Q: The target is a putative CheW protein from Bacillota: MKNSEFDKEVVFDTEDGMKDKYLVFKIENQFYAIEIRYVTEIIGIQPITEIPHQQPYVKGVINLRGKIIPVIDVRIRMGKEFRKYDDRTCIIVVNVNDVDVGLIVDYVSEVLIIKEEALSTPPDISEADDENKFVRYVGNLTDRLILILDCEKLVLPDKVIKLN

The starting minibinder is: PTRAERLLAEARRIMERAAARRGLRAVDPDYIQPLKTTDVASGERIWVLFGLFEDARGRRRSVLYESREVRRVVAEYVAAL

A: All structures and binding outcomes here are predicted, not measured.

Q: Binder Leu35, on the first strand, rests against target Ile42 and Val111. What is the expected outcome of Leu35Asn?

A: Probably much weaker binding. No reliable pose emerges, likely because a polar amide suits those hydrophobic neighbours poorly.

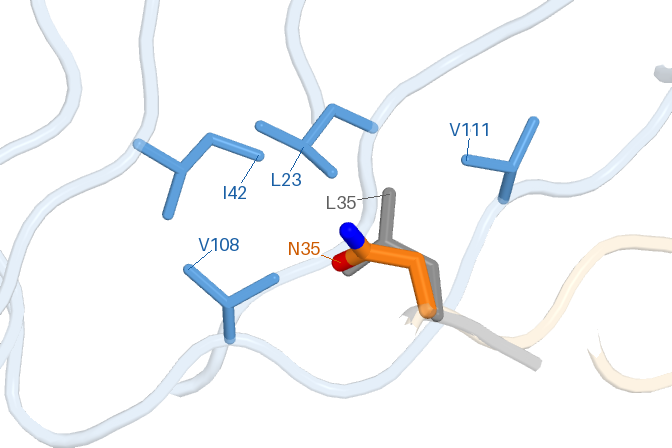
Leu35Asn laid onto the earlier pose, with the old side chain gray, the new one orange, and target residues including Ile42 and Val111 blue. Throughout, dashed lines are the polar contacts of just the one model drawn; a bond that most other predictions lack is treated as absent in the text.

Q: The binder's loop residue Tyr31 touches target Ile43 and Leu64 and hydrogen-bonds to Gln46. How does Tyr31Phe compare with the start?

A: It falls short in predicted affinity, and its placement is uncertain. Phenylalanine keeps the ring but lacks the hydroxyl, suggesting that the hydrogen bond matters.

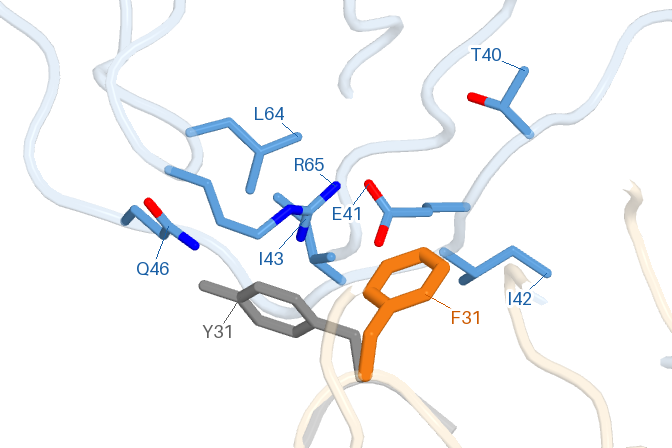
Tyr31Phe laid onto the earlier pose, near target Ile43, Gln46 and Leu64.

Q: Ala19, in the binder's first helix, has no steady target contact. Does Ala19Met make a better binder?

A: Yes, a far better one by prediction, and it becomes the incumbent, the design that later swaps build on. Methionine reaches target Val11, plausibly covering hydrophobic surface that alanine is too short to meet.

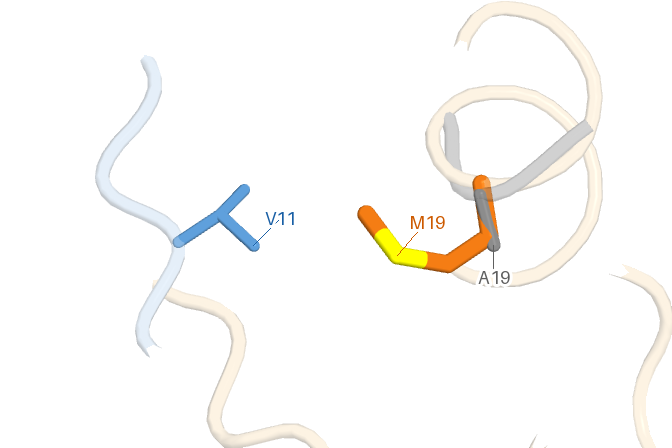
Ala19Met beside target Val11.

Q: Binder Arg61, on the third strand, forms a salt bridge with target Asp13. What should Arg61Val do?

A: Probably diminish binding sharply. The mutant has no dependable pose; presumably a short, neutral side chain cannot replace the charge pair.

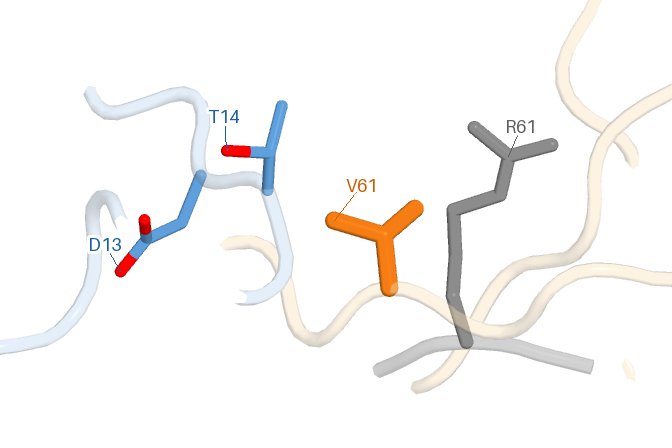
Arg61Val near target Asp13 and Thr14.

Q: Binder Leu64 pairs its backbone with target Phe12 and nestles among Phe12, Met18, Lys21 and Ile36. How does Leu64Ile compare with the incumbent?

A: It falls far short in modelled affinity, with no settled pose. Both residues are hydrophobic, so shape is the likely issue: isoleucine branches closer to the backbone.

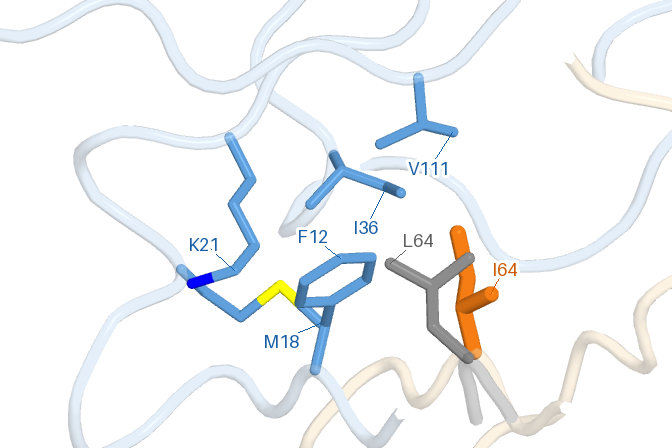
Leu64Ile among target Phe12, Met18, Lys21 and Ile36.

Q: Binder Asp28, in a loop, touches target Arg65, while binder Glu66 pairs its backbone with target Val10. Do Asp28Glu and Glu66Gln together improve binding?

A: Yes, they are predicted to, and both join the incumbent. Glu28 only grazes target Glu41 and Arg65, while Gln66 keeps the backbone bond and now also lies against Val10. Binder Gln33 gains a hydrogen bond to target Ile42's backbone, and binder Arg22 leaves target Val11. Shedding a negative charge near an acidic target strand may help, but this mutant cannot separate the swaps.

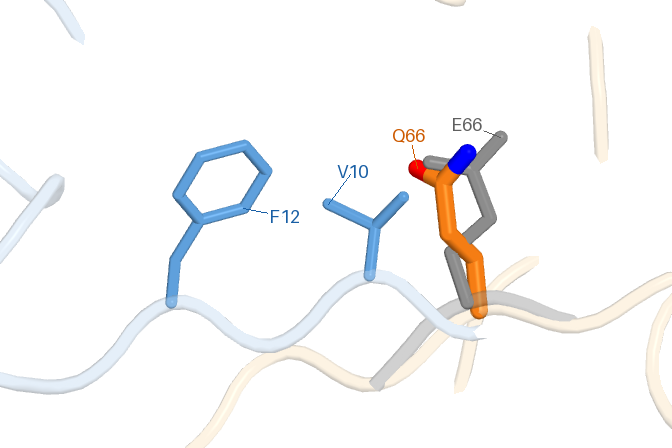
Glu66Gln near target Val10 and Phe12.

Q: Binder Leu52, on the second strand, touches target Thr40 and Glu41. Binder Ser62 hydrogen-bonds to the backbones of target Thr14, Val39 and Thr40. What is expected of Leu52Val with Ser62Glu?

A: Probably much poorer binding, with no trustworthy pose. Glutamate may crowd the serine's niche, and valine may lack reach; either could be responsible.

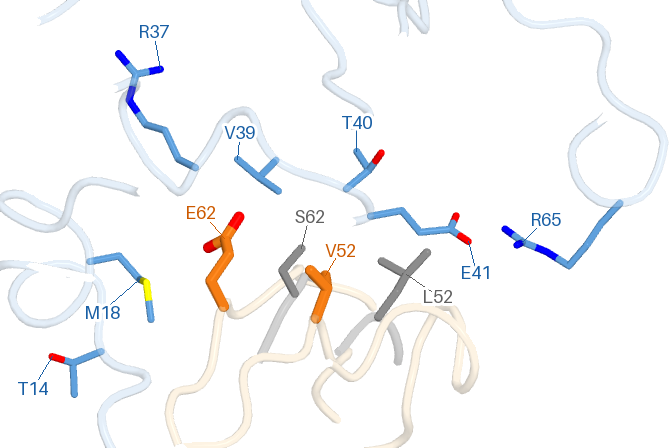
Leu52Val and Ser62Glu near target Thr14, Val39, Thr40 and Glu41.

Q: Binder Gln33, on the first strand, touches target Ile42 and bonds to its backbone. How does Gln33Val measure up?

A: Its predicted binding is far below the incumbent's, and its placement is unresolved. Valine's side chain cannot hydrogen-bond, which may explain the loss.

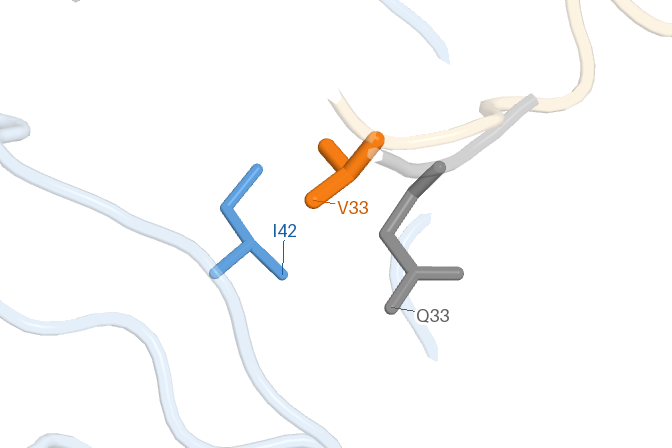
Gln33Val beside target Ile42.

Q: Binder Met19 touches target Val11, and Arg68, in the binder's second helix, touches target Asp7. Does Met19Gln with Arg68Val make a better binder?

A: No, a far worse one by prediction, lacking a reliable pose. Making the Val11 contact polar or removing a positive charge near Asp7 could each hurt, and their shares are unknown.

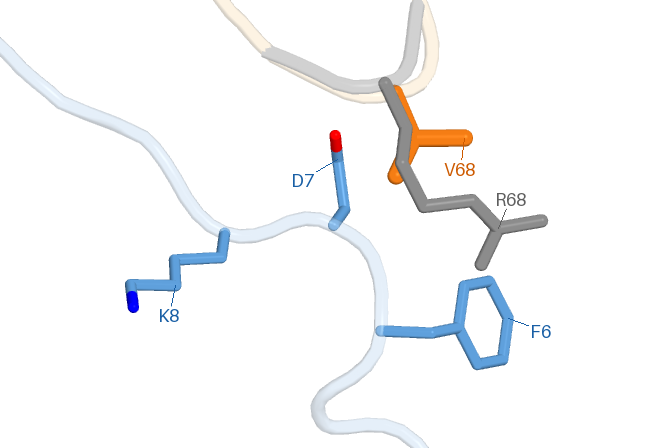
Arg68Val laid onto the earlier pose, near target Phe6, Asp7 and Lys8.

Q: Binder Gln66 lies against target Val10 and pairs with its backbone. What is the expected outcome of Gln66Glu, with binder Glu28 kept?

A: Probably greatly diminished binding, and no clear pose. This points to glutamine as the useful half of its earlier pair, perhaps because glutamate is unwelcome beside hydrophobic Val10 and the target's nearby acids.

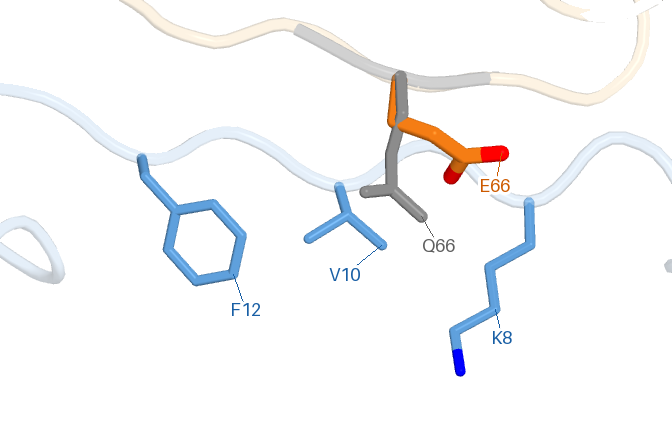
Gln66Glu laid onto the earlier pose, near target Lys8, Val10 and Phe12.

Q: Binder Phe50, on the second strand, contacts target Ile36 and the stretch from Val39 to Ile42. How does Phe50Ile compare?

A: It trails the incumbent badly in computed affinity and cannot be placed with confidence. Isoleucine probably cannot cover the patch as the broad ring does.

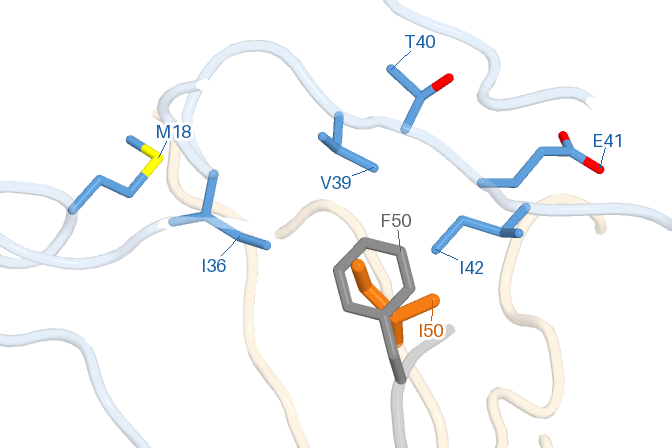
Phe50Ile near target Ile36, Val39, Thr40, Glu41 and Ile42.

Q: Binder Tyr65, on the third strand, lies across target Glu9 and Val11, hydrogen-bonding to Glu9. Does Tyr65Arg improve binding?

A: No, predicted binding is much weaker, with no convincing pose. Arginine could in principle pair with Glu9, but the ring's packing seems to matter more.

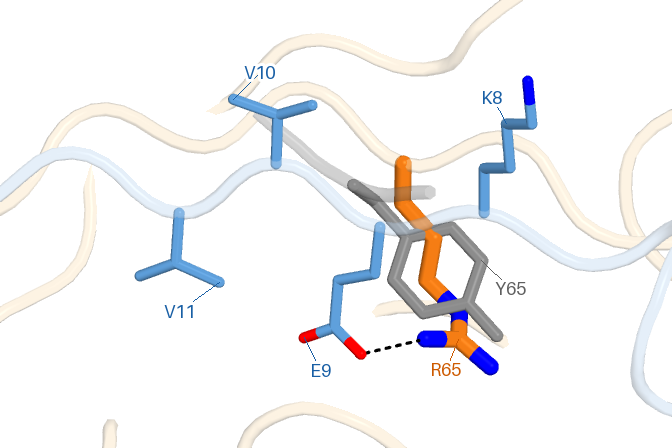
Tyr65Arg near target Glu9 and Val11.

Q: What is expected of Tyr65Phe, at that same contact with target Glu9 and Val11?

A: Probably unchanged binding, so the incumbent keeps tyrosine. The ring still touches both residues, suggesting that this hydroxyl is dispensable. Binder Arg22 and Ser62 gain contacts with target Val11 and Thr40 respectively, while binder Tyr31 loses target Leu64.

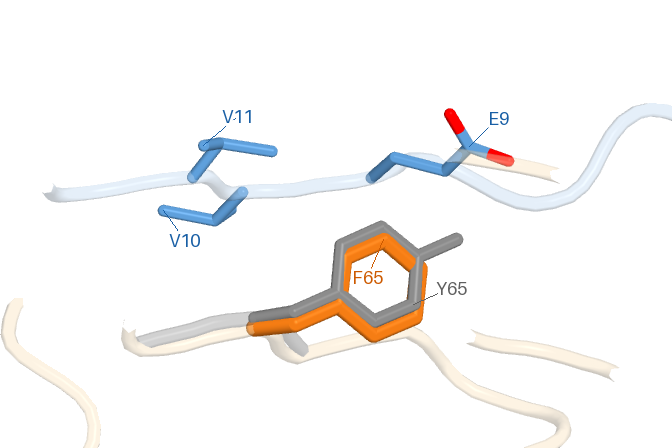
Tyr65Phe near target Glu9, Val10 and Val11.

Q: Binder Arg22, in the first helix, forms a salt bridge with target Glu9. How does Arg22Lys compare?

A: It closely matches the incumbent in predicted affinity, and arginine stays. Lysine loses the bridge and just brushes target Val11, while binder Ser62 settles against target Thr40. The bridge appears to add little, perhaps because binder Arg21 also pairs with Glu9.

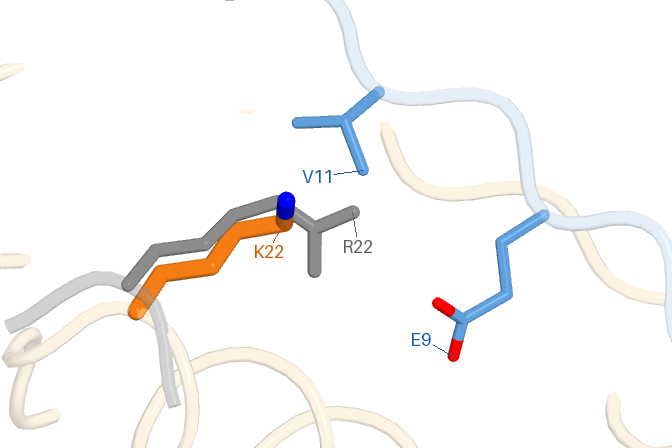
Arg22Lys near target Glu9 and Val11.

Q: Binder Tyr31 contacts target Ile43, Gln46 and Leu64, and binder Gln66 contacts target Val10. Does Tyr31Arg with Gln66Glu make a better binder?

A: No, it is predicted to be far worse. Arg31 touches Ile43 and bridges to target Glu41, but sits near the like charge of target Arg65. Glu66 keeps only its backbone bond, and binder Leu64 loses packing against target Phe12 and Lys21. Gln66Glu alone is already costly, so the arginine's own effect is unclear.

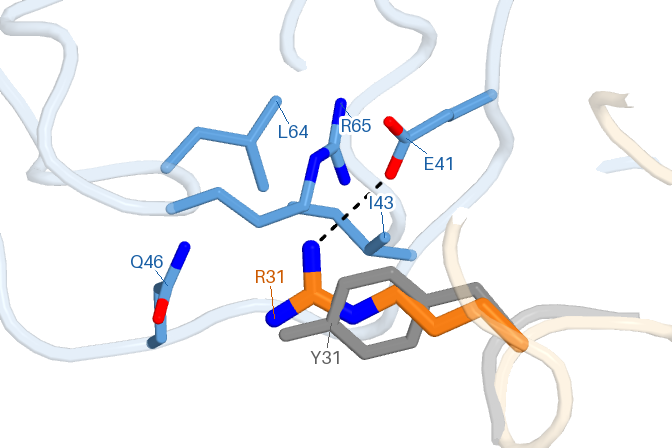
Tyr31Arg near target Glu41, Ile43 and Arg65.

Q: Binder Leu52 rests on target Thr40 and Glu41. What should Leu52Pro do?

A: Probably weaken binding greatly. Proline retains only Glu41; binder Gln33 loses packing against target Ile42, and binder Leu64 against target Met18 and Ile36. Binder Arg22 gains target Val11, while binder Arg60 bridges to target Asp100 but nears positively charged Lys67. Lacking a backbone NH, proline may distort the strand and shift the interface.

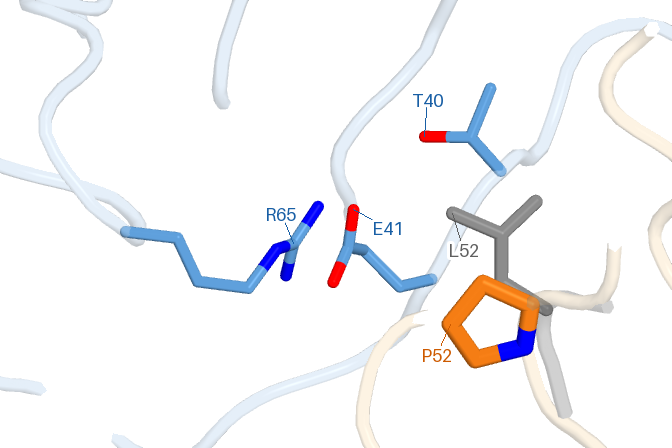
Leu52Pro near target Thr40, Glu41 and Arg65.

Q: Binder Thr37, on the first strand, touches target Val111 and hydrogen-bonds to its backbone. How does Thr37Glu compare?

A: It outperforms the incumbent in predicted affinity and replaces it. Glu37 forms a salt bridge with target Lys21 and lies against Val111 and Ile113. Binder Thr38 gains hydrogen bonds to target Glu110 and Val111, and binder Arg22 regains target Val11. The charge pair and added strand pairing seem to outweigh the contacts lost by binder Tyr31, Leu35 and Arg45, with target Leu64, Ile42 and Glu110 respectively.

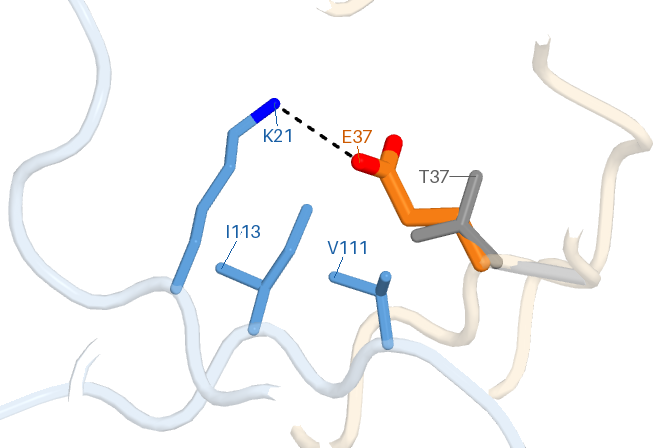
Thr37Glu near target Lys21, Val111 and Ile113.

Q: Which design ranks best overall?

A: The one carrying Ala19Met, Asp28Glu, Thr37Glu and Glu66Gln. Its interface is confidently modelled, and it is predicted to bind far better than the start: PTRAERLLAEARRIMERAMARRGLRAVEPDYIQPLKETDVASGERIWVLFGLFEDARGRRRSVLYQSREVRRVVAEYVAAL

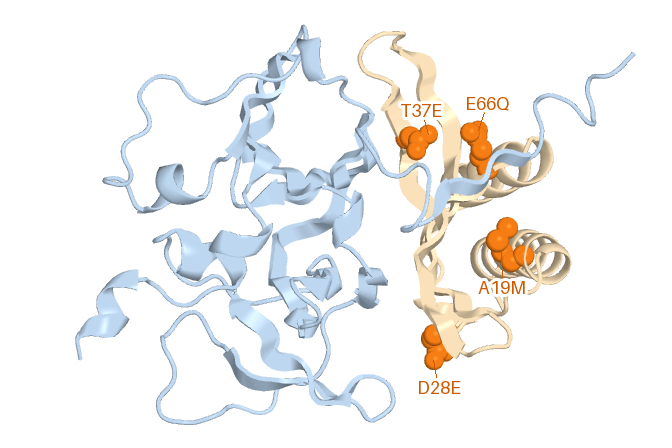
The final complex, with the target pale blue, the binder pale orange and side chains differing from the start as orange spheres.

Q: What does this target want from a binder?

A: The predictions favor backbone pairing along target Val10 to Thr14 and Val111 to Ile113, supported by well-fitted hydrophobic side chains. On the binder, that means Phe50, Leu64, Leu35, Met19 and an aromatic ring at 65. They also favor specific polar partners: binder Tyr31 for target Gln46, Gln33 for the target's Ile42 backbone, Arg61 for target Asp13 and Glu15, and Glu37 for target Lys21, along with neutral glutamine at binder position 66.

On the binder, Lys22 and Phe65 appear tolerated. The predictions disfavor isoleucine at 50 or 64, valine at 33 or 61, asparagine at 35, phenylalanine at 31, proline at 52, arginine at 65 and glutamate at 66.